User: An arginine stands out on the target helix, ringed by polar side chains from a 63-residue minibinder. The target is a bacterial type I restriction modification DNA specificity domain-containing protein.

Target sequence: MKLSDVVNILPAHPFRGSIEEVADGTARAVQMKDIEDDGAVAWHSLVRTELSGRREPNWLQPQDILFLVRGSRNIAVLLDSVPFPAVISPHFLLLRVAPGAGVLPAFVAWQMNQLPAQRYFEASAEGSVQRSIRKAVLADLPLVIPPKSTQHAVVRLAAAARQEAETYRKLIANREQELRAVASTILNRKAL

Starting binder: PSWQQFRSNREKLIAHLKVAIRNFNRVADYLVEGDGSKREEREVDRLITGAEAALRALKGLLS

The predicted pose of the binder on its target:
Amino acid sequence: MKLSDVVNILPAHPFRGSIEEVADGTARAVQMKDIEDDGAVAWHSLVRTELSGRREPNWLQPQDILFLVRGSRNIAVLLDSVPFPAVISPHFLLLRVAPGAGVLPAFVAWQMNQLPAQRYFEASAEGSVQRSIRKAVLADLPLVIPPKSTQHAVVRLAAAARQEAETYRKLIANREQELRAVASTILNRKAL
Amino acid sequence: PSWQQFRSNREKLIAHLKVAIRNFNRVADYLVEGDGSKREEREVDRLITGAEAALRALKGLLS
């Protein structure tokens, strides 16, 4: 099974050059810089702009997947919500799960971020003059689609694993804070 | 005393993490080695639900 069997791949908005900031613009644009290290969209920092052209924009929807085709990160970003009218910049492709495809958008995004998919993207870009992922390459990504119950379990497990990782970071910080407090006590910044 | 409070908070965090880790390990075993039966699907759901509850308790302690 290929990615194109389960999603529609839609283009970015065809911005000409840099995206013009328009203070009372009716749309927001998601750029490469707006994807945080944890893969989330920085919604409140998106440039506000006005779109031109005769065709209806490919407006982002909840459960859409943004795929970053340029740069060192070929990440898939699942949109849990879309709080503003928004489009993607040309560094992305938009993936929208086809009706009745029997797949969860979250599971597709998760699989695209796993090593097998990432190796496919890396291998496909290495021989290219352009250091980017073409739509045809993305469309041909091999997918493994288990039963929906397994897809749900994997998505929930992955979300829990991210929260577990954050907890380990906080445990490290907690130990560091404890040692600072102990040091303050022992070294007695107060004169004796 | 703030240093003793860091220890108490850490111990509470670890207790909740142990529940989540144990459940995650069992879920991983079912996903990789399981038979895909409805019985195992229900058990996976129960284990994940328990892990999510433990992590919600952690989030409350970390806020």

How do they fit together?

Expert: All structures and outcomes here are computed predictions, with no experimental measurement behind them. That arginine is the target's R156, met by binder residues D45, T49 and E52. The binder's two helices lie along a helical stretch of the target from S149 to V182. Residues in that range are always the target's, and lower numbers are the binder's.

User: What happens in round one, with F to Y at position 6 and L to Y at position 55?

Expert: The modelled interaction gets stronger, and both mutations enter the working design. On the first helix, Y6 keeps phenylalanine's contacts with Q177, E178 and A181 and its backbone hydrogen bond to N174. On the second, L55 touches A160 and Q163, whereas Y55 lies against Q163 and E164. The larger ring may cover more surface, but neither mutation is tested alone.

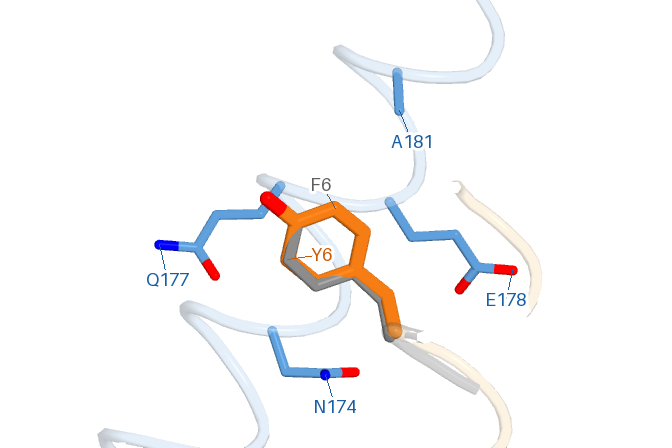
F to Y at position 6 beside target N174, Q177, E178 and A181, with the old side chain gray, the new orange and target residues blue. The close-ups each come from a single predicted structure, whose polar contacts are dashed; the text counts only contacts that most of the models share.

User: And I to L at position 48?

Expert: This is expected to be a much stronger binder, and it becomes the working design. L48 retains the contacts with A153 and R156 and adds L157, although F24 loses A160. Branching farther from the backbone probably suits this hydrophobic patch.

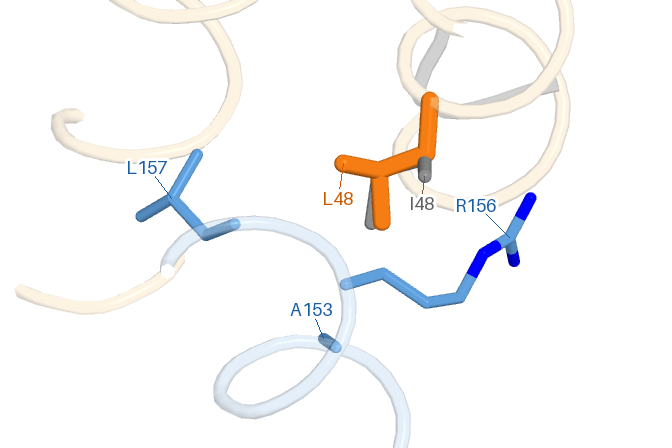
I to L at position 48, with target A153, R156 and L157.

User: What about F to W at position 24 with Y to L at position 55?

Expert: The modelled interaction gets much weaker, so neither is kept. W24 still touches L157 but trades A161 for A160 and E164, while L55 loses tyrosine's contact with E164. Tryptophan may be too bulky, leucine too small, or both.

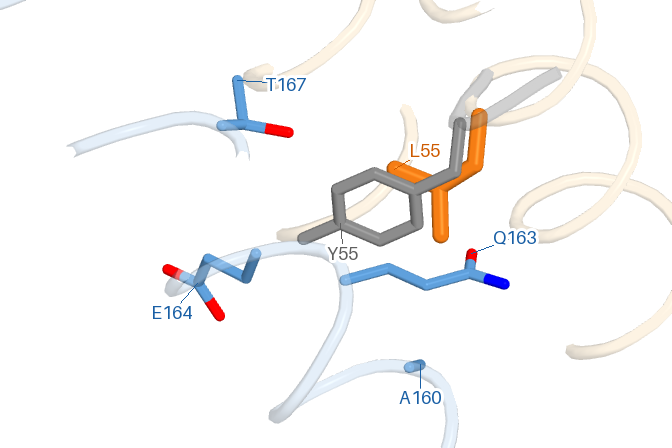
Y to L at position 55, with target A160, Q163, E164 and T167.

User: W to L at position 3 and I to F at position 14?

Expert: A weaker binder is expected, and the working design stands. Position 3 still touches V182 and position 14 still touches L171, though Y6 loses A181. These small shifts do not clearly explain the result.

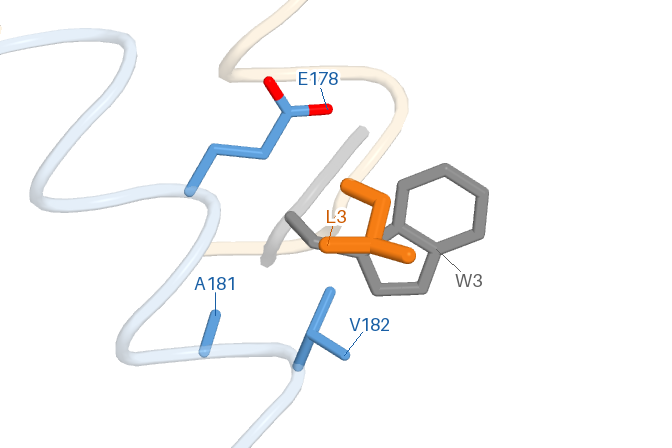
W to L at position 3, near target E178, A181 and V182.

User: How does R to S at position 10 fare alongside Y to L at position 55?

Expert: The modelled interaction weakens sharply, and both are dropped. R10 lies along L171, N174 and R175 and hydrogen bonds to the L171 backbone, whereas the short serine only bonds to N174. L55 again misses E164, as now does I21. Lost coverage on both helices is a plausible cause.

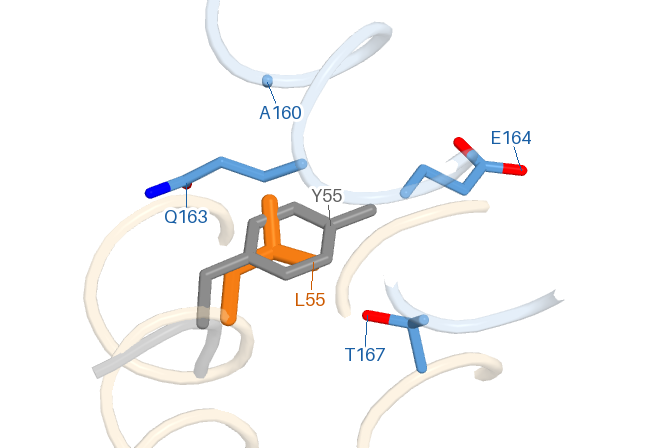
Y to L at position 55, beside target A160, Q163, E164 and T167.

User: Y to N at position 6 and N to Q at position 9?

Expert: The pair is expected to make a weaker binder and is set aside. N6 keeps the backbone bond to N174 and hydrogen bonds to Q177, but gives up the ring's packing, and W3 loses V182. Position 9 only grazes N174 either way. The new bond apparently cannot replace the lost surface.

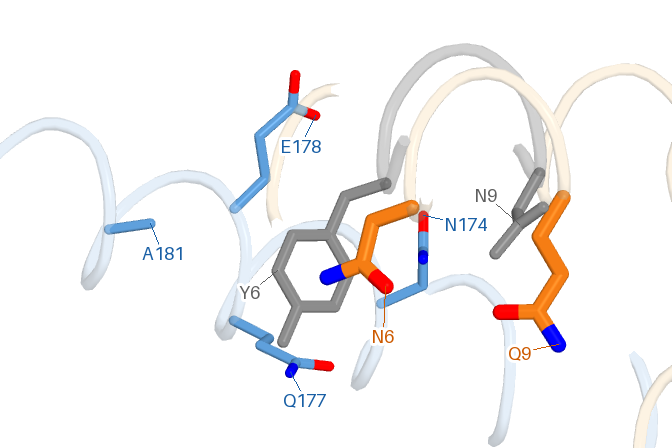
Y to N at position 6 and N to Q at position 9, with target N174, Q177, E178 and A181.

User: What follows from T to D at position 49 and Y to R at position 55?

Expert: A far weaker binder is expected, so the working design stays. T49 normally hydrogen bonds to R156, and Y55 covers A160, Q163 and E164. The new charges look complementary to R156 and E164, yet the variant cannot be placed reliably, leaving no contacts to interpret.

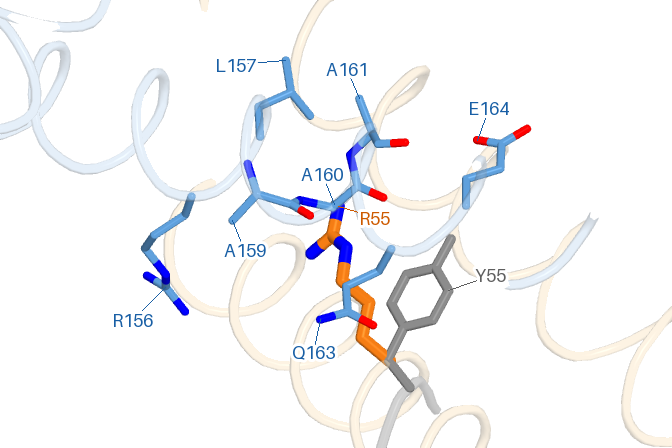
Y to R at position 55, overlaid on the earlier design's pose, with target residues including A160, Q163 and E164.

User: V to A at position 44 and L to S at position 48?

Expert: The modelled interaction becomes much weaker, and neither carries forward. The variant's placement is again uncertain. Since V44 only brushes A153 while L48 nestles against A153, R156 and L157, a small polar serine on that patch is the likelier cause.

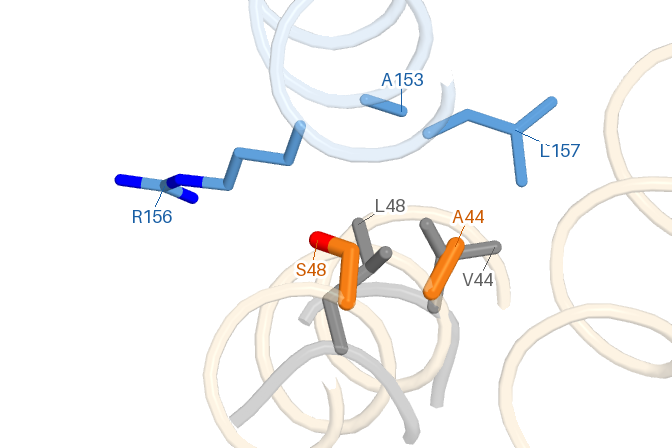
L to S at position 48 and V to A at position 44, with target A153, R156 and L157.

User: And K to S at position 59?

Expert: The modelled interaction is essentially unchanged, and K59 stays. Lysine only skims Q163 and serine makes no lasting contact, suggesting that this position contributes little.

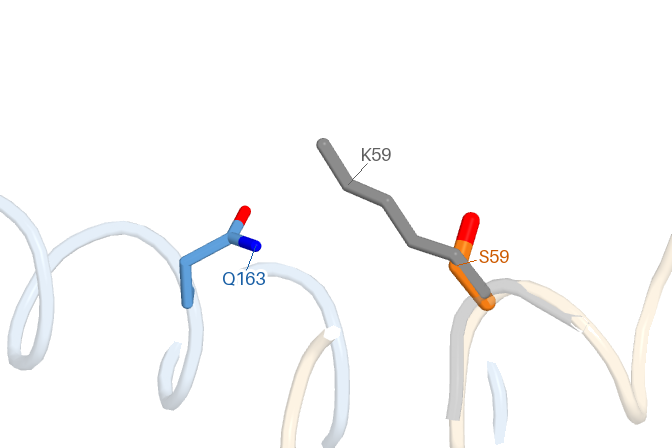
K to S at position 59, near target Q163.

User: R to H at position 10 with L to Q at position 17?

Expert: This round gives a weaker modelled interaction and is not kept. H10 touches L171 and hydrogen bonds to R175, but loses N174 and the bond to the L171 backbone. Q17 keeps leucine's contacts with T167 and Y168 and adds a hydrogen bond to T167. Histidine's shorter reach or the cost of burying an amide could outweigh the new bonds.

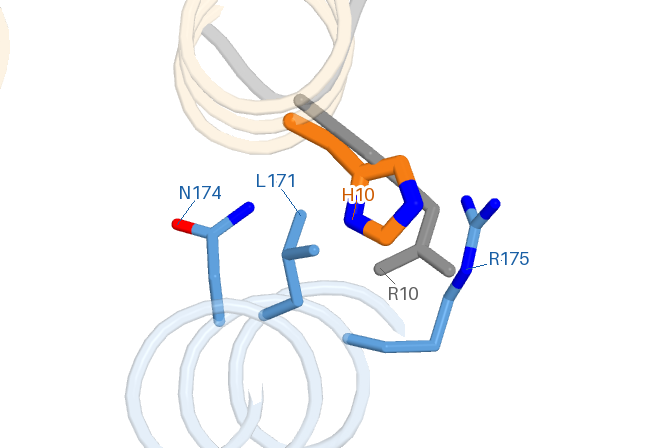
R to H at position 10, with target L171, N174 and R175.

User: What about L to M at position 48 and Y to N at position 55?

Expert: The variant is expected to be a much weaker binder and is discarded. M48 holds R156 and L157 but loses A153, and N55 keeps only Q163. Both changes seem to thin the second helix's packing.

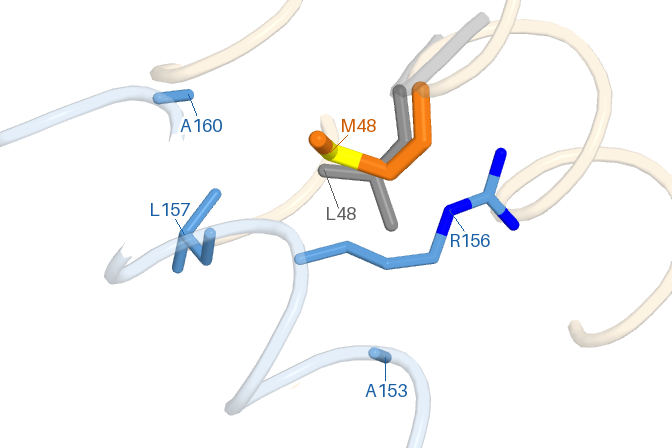
L to M at position 48, with target A153, R156, L157 and A160.

User: E to Q at position 41, together with Y to L at position 55?

Expert: The modelled interaction gets far weaker, leaving the working design as it is. Q41 touches S149 without glutamate's hydrogen bond, and L55 loses E164. Every round that replaces Y55 fares badly, which points to the tyrosine, although another mutation always comes along.

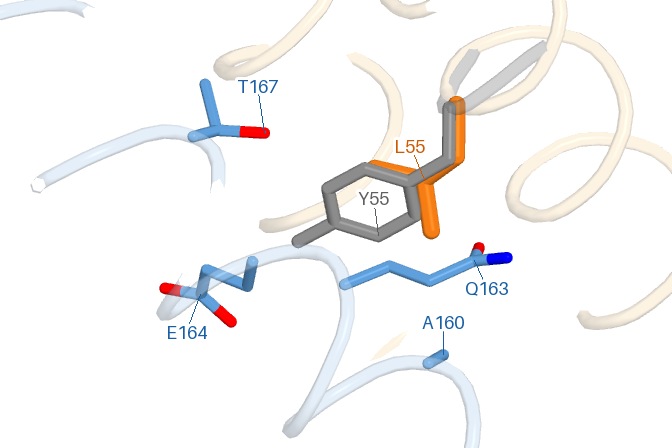
Y to L at position 55, near target A160, Q163, E164 and T167.

User: Y to I at position 6?

Expert: Predicted binding stays about level, and Y6 remains. I6 loses A181 but preserves the backbone bond to N174 and the packing against Q177 and E178, so a ring appears unnecessary here.

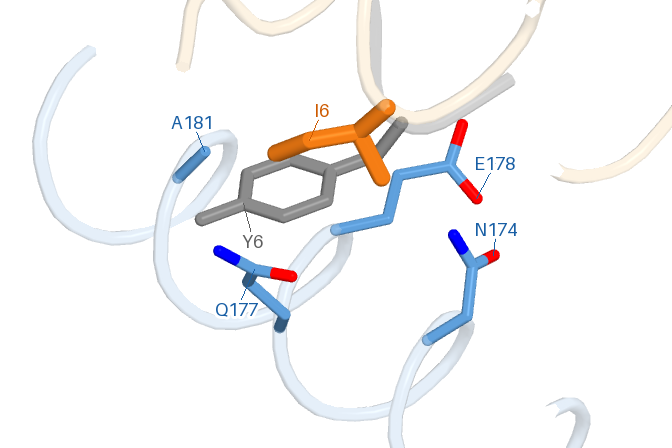
Y to I at position 6, with target N174, Q177, E178 and A181.

User: F to M at position 24 and L to A at position 58?

Expert: A stronger binder is expected, and both join the working design. M24 adds A160 to phenylalanine's contacts with L157 and A161. Meanwhile A58 gives up leucine's contact with T167, Y6 loses A181 and L31 loses A153. Flexible methionine may fit the shallow alanine surface better, but the credit cannot be divided between the mutations.

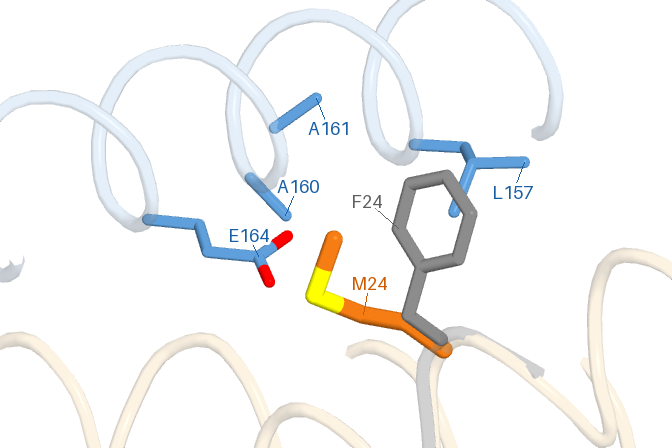
F to M at position 24, with target L157, A160, A161 and E164.

User: How about R to F at position 10 and L to I at position 17?

Expert: The modelled interaction weakens, so both are left out. In the current working design, R10 hydrogen bonds to N174 and forms a salt bridge with E178, despite the nearby positive R175. F10 touches only L171. I17 adds L171 to T167 and Y168, and contacts elsewhere shift both ways. Losing arginine's polar partners may cost more than the added packing returns.

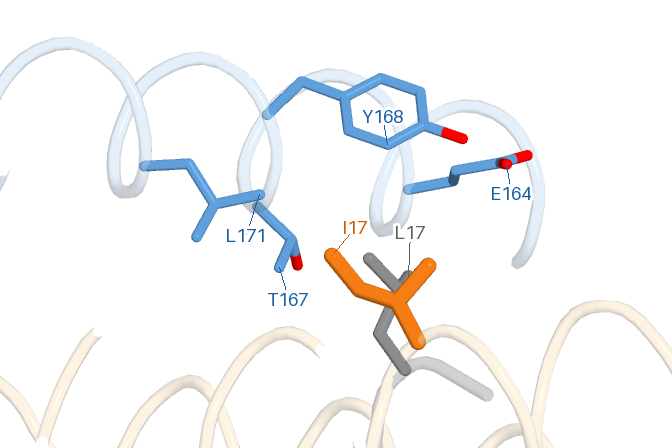
L to I at position 17, with target E164, T167, Y168 and L171.

User: I to R at position 21 and M to K at position 24?

Expert: This is expected to be a far weaker binder, and neither is adopted. R21 swaps isoleucine's packing against E164 for a hydrogen bond to Y168. K24 keeps methionine's contacts and pairs with E164, while L48 loses L157. Burying charge beside a hydrophobic patch probably costs more than is gained, even with a new salt bridge from R7 to E178.

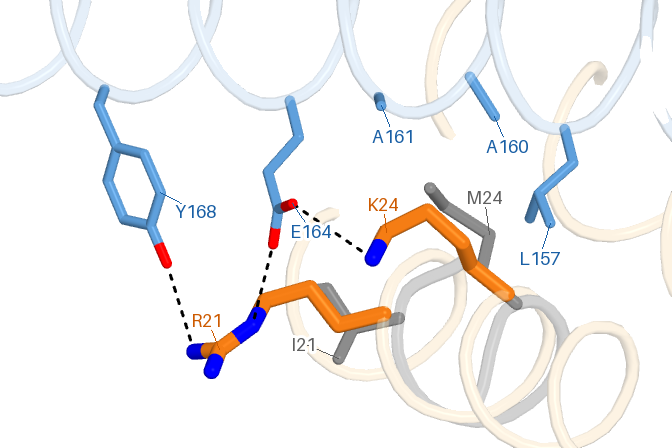
M to K at position 24 and I to R at position 21, with target L157, A160, A161, E164 and Y168.

User: Which design comes out best overall?

Expert: The working design from round fourteen, carrying Y6, M24, L48, Y55 and A58. It is expected to be a much stronger binder than the start, and its interface is predicted with confidence.

Its sequence: PSWQQYRSNREKLIAHLKVAIRNMNRVADYLVEGDGSKREEREVDRLLTGAEAAYRAAKGLLS

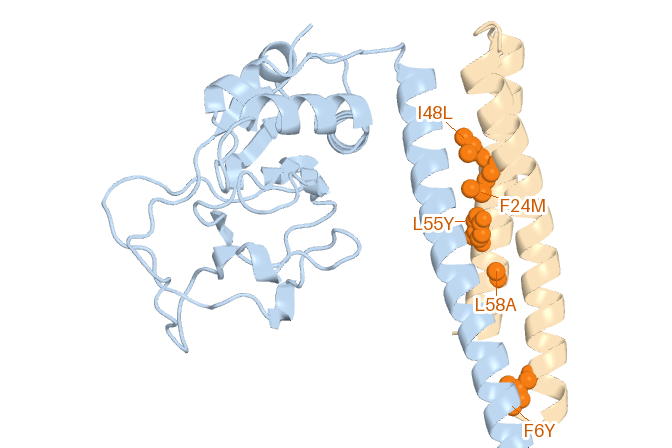
The final complex, with the target pale blue, the binder pale orange and side chains that differ from the start as orange spheres.

User: So what does this target want from a binder?

Expert: The predictions favor uncharged side chains fitted closely to the target from A153 to E164. Leucine at binder position 48 has the clearest support, while tyrosine at 55 and methionine at 24 are supported by paired mutations. Farther along, they favor arginine at 10, leucine at 17 and a sizeable packing residue at 6, either tyrosine or isoleucine. D45, T49 and E52 supply polar partners for the target's R156, though none is tested alone, and position 59 appears tolerant.

The predictions argue against small polar residues at 6, 10, 48 or 55, against replacing Y55, and against placing positive charges at 21 and 24 together. An added hydrogen bond or salt bridge does not seem to compensate for disturbed packing on this helix.